# Designing a minibinder against Ribonuclease Y

How can a small protein grip a surface that mixes charged side chains, hydrophobic patches and exposed backbone? This site on Ribonuclease Y presents all of them. Covering hydrophobic surface is generally favorable, but any polar group stripped of water needs a new partner. Our binder has 65 residues and approaches the site with two helices and a C-terminal tail.

Target sequence: MGLNEWAYATSESLLAEPLPRRWAHSLGVAKCARSLSPILGDDAGLLEAAAVLHDIGYSRSIATTGFHPLDGARFLRDQEGADERVVSLVAHHSCALLEAEERGLRQELENEFELERPGLVDALLYCDMTTTPDGSQTTPTSRVGEIVQRYGPDTIVGRFIQRAAPEIYAAADRVEDRLAAVAAAHQPM

Starting binder: QNPFDPGSLPYQQAQIKKLEKNQLMLHEKNQQLAKSSSKKERKELEKIIEKLLDVIQELQYDYPI

Computed backbone of the complex, before any changes:
């Protein structure tokens, strides 16, 4: 079974029935990942697999700590024997170390899972932060604003996202700059 | 918006407050389990942890981040 076929089947089996909204979100993030292929080259399949899998840690079937980046990464490593690069991307998605710190789990996440290449970490963050909870396209500013509004500034997620926002915007800008550069290189002048 | 409407922002904010409370309790129970050497205490903690994970799943139904 190919990497992407396995990733979609695994994510679907964990999310589609119990968490249909998260399944729709995960498909949206994966769709965004496919659109980044011009800047990813040989890593495009890797990113798409990580994208569709990134939220599996919300599944009751695998949850342990209740912190989905860690729970999802541990499942992929321990139960699925997944590609280490996919596991690393899932573990660290969307500034997960900052959220881990708010939850008292930073040491576990950092000690168990290495961070992937900055370009891939940026790309997964971009796709996650430009996809709505329902799987539709949005902007990083709107996404951050919606999260803060839902969670409020004094919750774990609210504190996390406000601390992460400058890096979210910077990472998204880097991805958009790379897309623009590739598009300019391929357009008639 | 009507705060008793499951689709409303006030309802979602109330559900998030419940979610965070249960997640903090889960973290505390996991820490207690990690330090426990009593077979009886570990079984009690594991049962509590399973119930917390069930409640957390119900509360997480609508929240991608």
């Amino acid at each position: 079974m190919g990497l992407n076929e396995w990733a979609y089947a695994t994510s679907e089996s964990l999310l589609a029935e119990p968490l249909p909204r998260r399944w729709a979100h995960s498909l949206g993030v994966a769709k965004c990942a496919r659109s980044l292929s011009p800047i990813l080259g040989d890593d495009a399949g890797l990113l798409e697999a990580a994208a569709v899998l990134h939220d599996i840690g919300y599944s009751r079937s695998i949850a342990t700590t209740g912190f989905h980046p860690l729970d999802g990464a541990r499942f992929l490593r321990d139960q699925e024997g997944a590609d280490e690069r996919v596991v690393s991307l899932v573990a660290h998605h969307s500034c997960a170390l900052l959220e881990a710190e708010e939850r008292g789990l930073r040491q576990e996440l950092e000690n168990e899972f290495e961070l992937e290449r900055p370009g891939l970490v940026d790309a997964l963050l971009y796709c996650d932060m430009t996809t709505t909870p329902d799987g539709s396209q949005t902007t990083p500013t709107s996404r951050v604003g919606e999260i803060v509004q839902r969670y409020g500034p004094d919750t774990i997620v609210g504190r996390f996202i406000q601390r992460a926002a400058p890096e979210i915007y910077a990472a998204a800008d880097r991805v958009e700059d790379r897309l623009a550069a590739v598009a300019a290189a391929h357009q008639p002048m | 918006q009507n705060p008793f409407d499951p689709g409303s922002l006030p309802y979602q904010q109330a559900q998030i407050k419940k979610l965070e409370k249960n997640q903090l309790m889960l973290h505390e129970k996991n820490q207690q389990l990690a330090k426990s050497s009593s077979k009886k205490e570990r079984k009690e903690l594991e049962k509590i942890i399973e119930k917390l994970l069930d409640v957390i799943q119900e509360l997480q139904y609508d929240y991608p981040i």

Every structure here, and every gain, loss or tie, is computed rather than measured. Each step mutates the best design so far, called the reference, and is compared with it.

## 1. L26I

The L26I mutation seems to hurt predicted binding. In the binder's first helix, Leu26 rests against target Thr65, and isoleucine does too, so the contacts do not explain the loss. Isoleucine's β-branch may suit the helix less well. Leu26 stays.

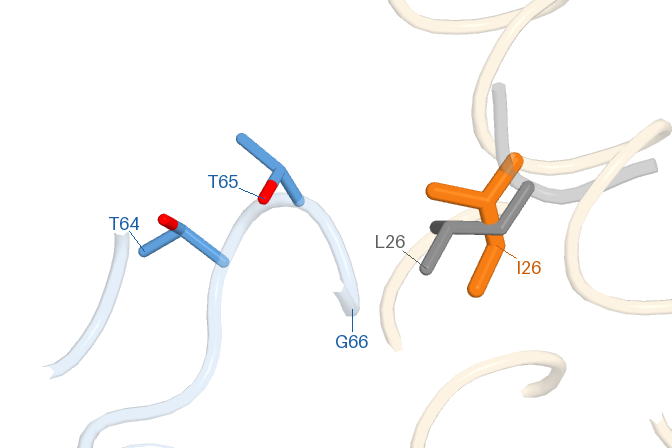
L26I beside target Thr64, Thr65 and Gly66, with the old side chain gray, the new one orange and target residues blue. In every panel, a dashed line is a polar contact in that particular model; some don't hold up in repeat predictions, and the text doesn't count them.

## 2. L24Q

Predicted affinity following L24Q turns out essentially unchanged. Leu24, also in the first helix, makes a hydrophobic contact with target Ile156, whereas the polar glutamine finds no lasting partner. That contact apparently contributes little. A tie does not replace the reference.

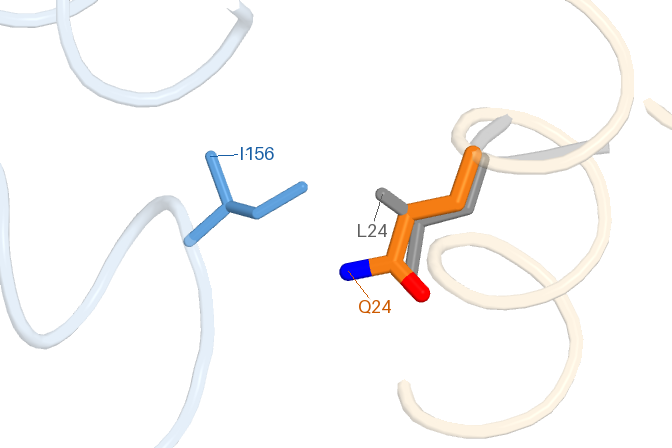
L24Q with target Ile156.

## 3. N30R

With N30R, the binder's computed affinity holds steady. Asn30, in the first helix, hydrogen-bonds to the backbone of target Thr64. Arginine preserves that bond and adds contact with Thr64 and Thr65, but brings its positive charge near target Arg74. Packing and repulsion may cancel. Asn30 stays.

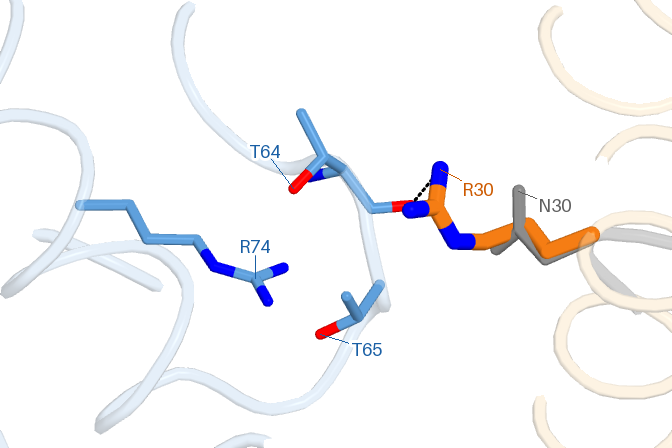
N30R with target Thr64, Thr65 and Arg74.

## 4. L9Y

In this model, L9Y appears to leave the binder no better or worse at binding. Early in the first helix, Leu9 lies against target Gln149 and Arg150, while tyrosine only grazes these and Gly152. Nearby, binder Gln13 moves its hydrogen bond from the backbone of Gln149 to that of Arg150, and binder Lys17 gains one to the backbone of target Asp154. Such rearrangements may offset the looser fit. Leu9 stays.

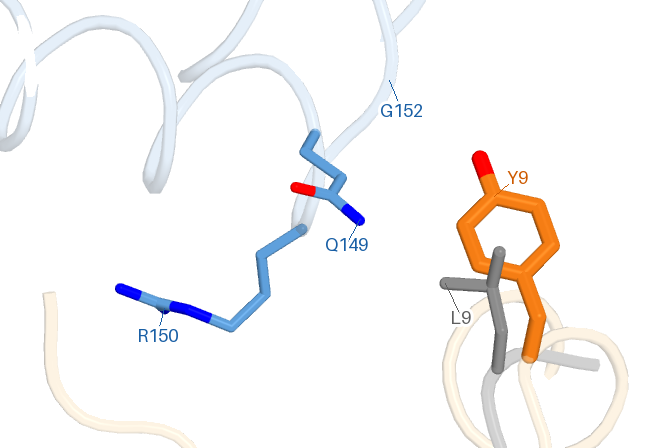
L9Y with target Gln149, Arg150 and Gly152, the old binder superimposed on the new pose.

## 5. H27Y

The H27Y mutant looks like an improvement in predicted binding. His27, in the first helix, touches target Gly104 and Leu105. Tyrosine keeps Leu105, reaches Thr65 and hydrogen-bonds to Glu108. The likely advantage is a ring that covers nonpolar surface while placing a hydroxyl within reach of a carboxylate.

Further along the helix, binder Gln13, Ile16 and Lys17 gain contact with target Tyr151, Thr155 and Asp154, respectively, although binder Leu26 and Leu53 lose some packing. This design becomes the reference.

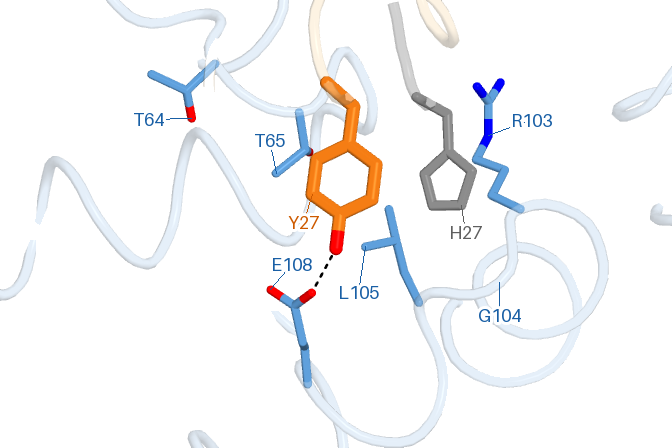
H27Y with target Thr65, Gly104, Leu105 and Glu108.

## 6. Q13Y

Set against the reference, Q13Y roughly matches it in predicted binding. From the first helix, Gln13 hydrogen-bonds to the backbone of target Gln149 and touches Tyr151. Tyrosine gives up both and leans on Thr155, perhaps an even trade. Gln13 stays.

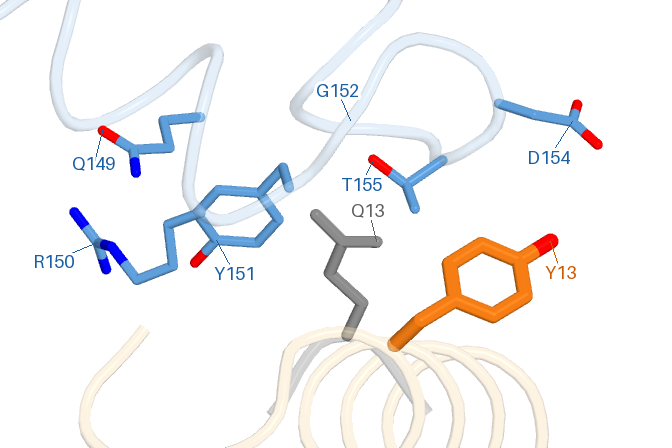
Q13Y with target Gln149, Tyr151 and Thr155.

## 7. Y27H and I65R

Together, Y27H and I65R seem to hurt predicted binding. Restoring histidine in the first helix removes the hydrogen bond to target Glu108. At the tail's tip, Ile65 contacts target Tyr58, Tyr151 and Val157. Arginine retains the latter two and forms a salt bridge with Glu99, though near the like-charged Arg103.

Step 5 makes the loss of tyrosine a plausible cause, but this pair cannot separate the effects. Neither mutation is kept.

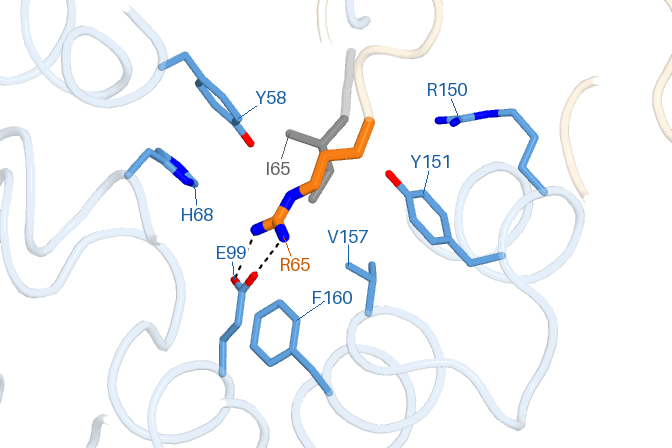
I65R with target Tyr58, Glu99, Tyr151 and Val157.

## 8. E50Q

Computed affinity following E50Q turns out lower. In the second helix, Glu50 forms a salt bridge with target Arg60 and a hydrogen bond involving backbone. Glutamine still hydrogen-bonds to Arg60 but lacks the charge. The whole binder also shifts, and the first helix loses contacts with target Tyr151, Asp154 and Thr155, so the salt bridge may be only part of the explanation. Glu50 stays.

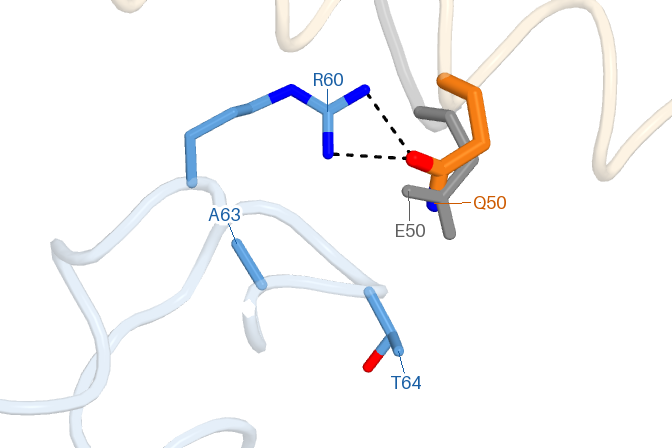
E50Q with target Arg60, Ala63 and Thr64, the old binder superimposed on the new pose.

## 9. Q23F

When Q23F is introduced, predicted affinity falls sharply. Gln23, midway along the first helix, hydrogen-bonds to the backbone of target Gly66 and to Arg103. Phenylalanine merely lies against Arg103. An amide can both donate and accept hydrogen bonds, so replacing it with a nonpolar ring probably leaves these target groups unsatisfied. Gln23 stays.

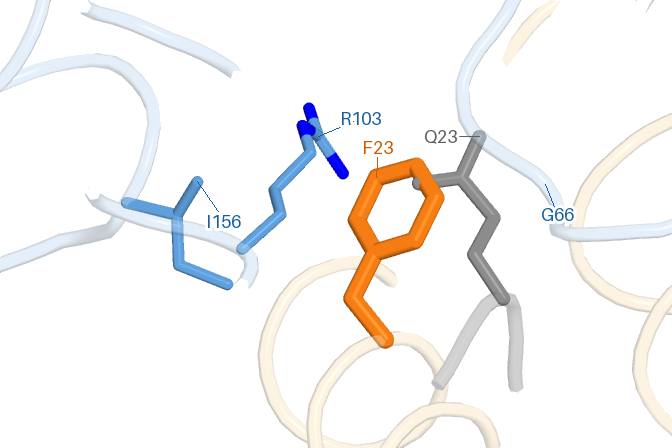
Q23F with target Gly66, Arg103 and Ile156.

## 10. D54E

In this model, D54E appears to make little difference to binding. Asp54, in the second helix, forms a salt bridge with target Arg60. The longer glutamate only brushes that arginine, and binder Glu50 loses its own bridge too. These ion pairs therefore seem dispensable here, a reason for caution in interpreting step 8. The reference stands.

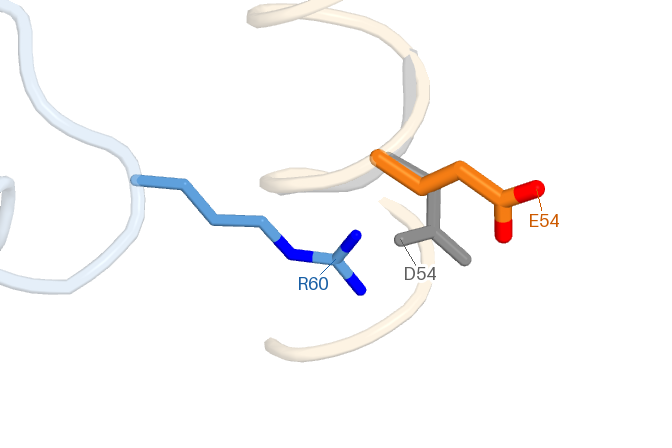
D54E with target Arg60.

## 11. D54T and I65R

The mutant combining D54T and I65R looks like an improvement in computed binding. In the second helix, Thr54 replaces the salt bridge to target Arg60 with a hydrogen bond. In the tail, Arg65 again trades contact with target Tyr58 for a salt bridge to Glu99, near Arg103, and a hydrogen bond involving backbone now links it to Arg143. Its long aliphatic stem can stand in for isoleucine against Tyr151 and Val157.

Unlike in step 7, binder Tyr27 is present. Neither mutation is tested alone, so the credit belongs to the pair, and both enter the reference.

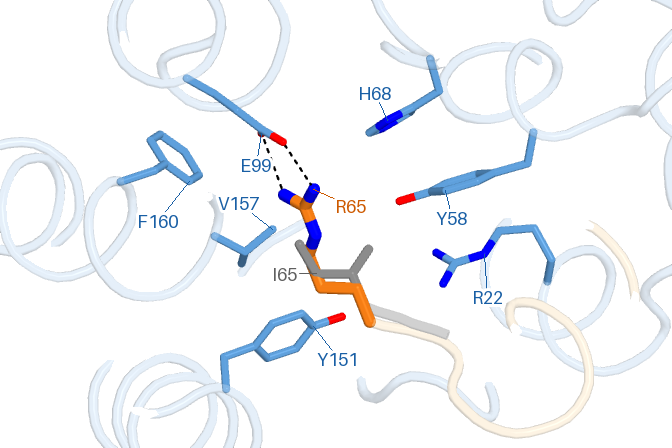
I65R with target Tyr58, Glu99, Tyr151 and Val157.

## 12. E20A

Against the new reference, E20A falls far short in predicted binding. Glu20, in the first helix, lies against target Thr155 and Ile156 and hydrogen-bonds to the backbone of Ile156 and Val157. A carboxylate is well suited to accepting bonds from exposed backbone NH groups. Alanine retains only the Thr155 contact, which suggests that an anchor has been removed. Glu20 stays.

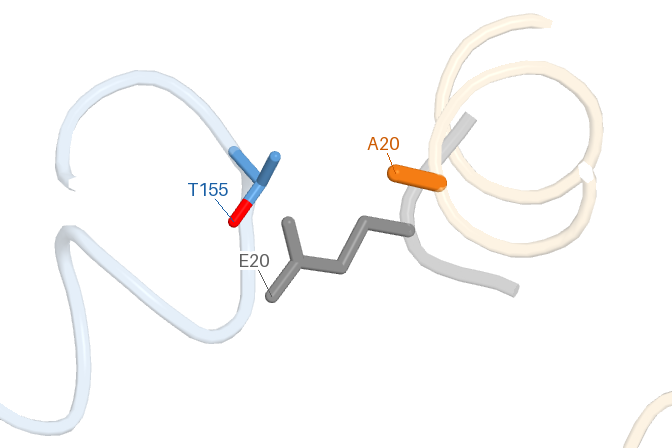
E20A with target Thr155, the old binder superimposed on the new pose.

## 13. E20T and P64I

The combination of E20T and P64I seems to hurt predicted binding badly. Threonine is polar but short and, like alanine, touches only target Thr155. In the tail, Pro64 contacts target Arg21 and Pro133, with a hydrogen bond involving backbone to Arg150. Isoleucine instead meets Leu19, Arg22 and Tyr58, and that bonding moves to Arg22.

Given step 12, losing Glu20 could suffice, leaving the effect of P64I unknown. Neither is kept.

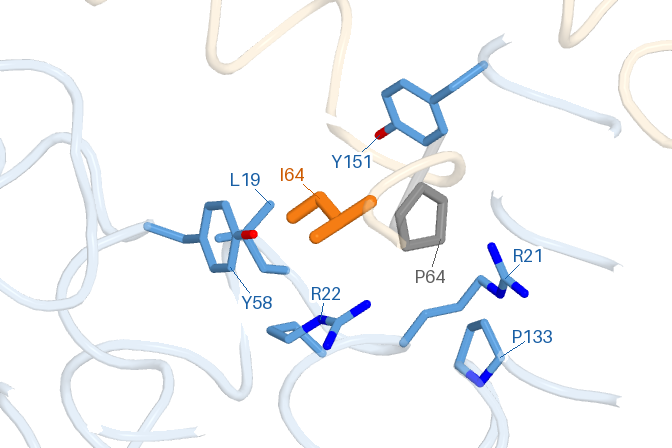
P64I with target Leu19, Arg21, Arg22, Tyr58 and Pro133.

## 14. Q60H

Predicted affinity following Q60H turns out much lower. Late in the second helix, both glutamine and histidine rest against target Tyr58. Binder Gln13 and Lys17 lose their contacts with target Tyr151 and Asp154, but nothing local explains so large a drop. Gln60 stays.

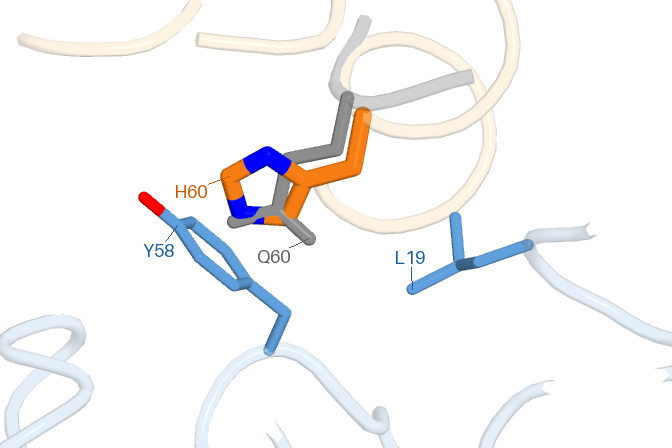
Q60H with target Leu19 and Tyr58.

## 15. Q15M and Q57E

With Q15M and Q57E, computed affinity holds steady. Position 15, in the first helix, has no persistent target contact before or after. In the second helix, Glu57 keeps glutamine's contact with target Arg60 and adds a salt bridge. That arginine already pairs with binder Glu50, so another acid may offer little. Neither mutation is kept.

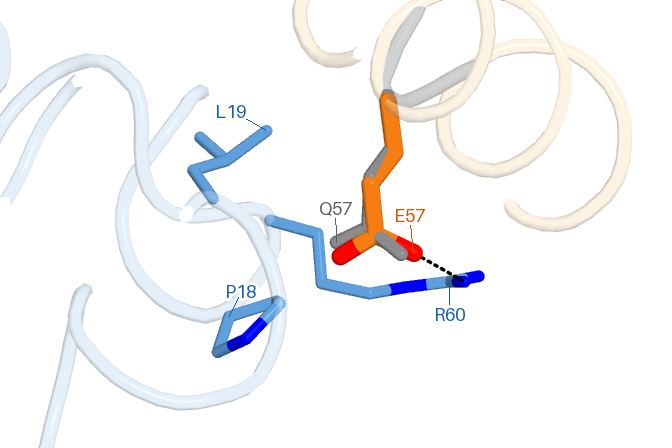
Q57E with target Pro18, Leu19 and Arg60.

## What this target wants from a binder

The best design comes from step 11 and carries H27Y, D54T and I65R. It is predicted to bind far better than the starting design, with a confidently modelled interface.

Final binder: QNPFDPGSLPYQQAQIKKLEKNQLMLYEKNQQLAKSSSKKERKELEKIIEKLLTVIQELQYDYPR

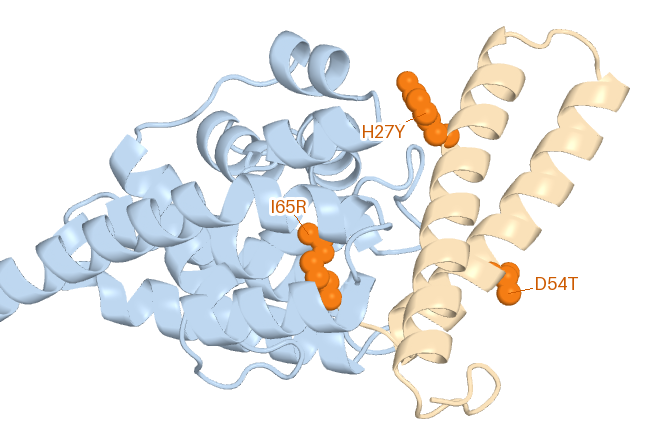
The final complex, with the target pale blue, the binder pale orange and side chains that differ from the start as orange spheres.

The predictions favor a first helix that satisfies the target's polar groups: glutamate at 20 for the backbone of Ile156 and Val157, glutamine at 23 for Gly66 and Arg103, and tyrosine at 27 to cover Leu105 and reach Glu108. Binder positions 9, 13, 24 and 30 tolerate the substitutions tried.

In the second helix, they favor glutamate at 50 facing target Arg60, and glutamine at 60 against Tyr58. Threonine at 54 is favored together with arginine at 65, which combines hydrophobic contact with a salt bridge to target Glu99.

The computed results argue against short side chains at 20, a nonpolar ring at 23, isoleucine at 26, glutamine at 50 and histidine at 60. Nor do they reward simply adding negative charge around target Arg60.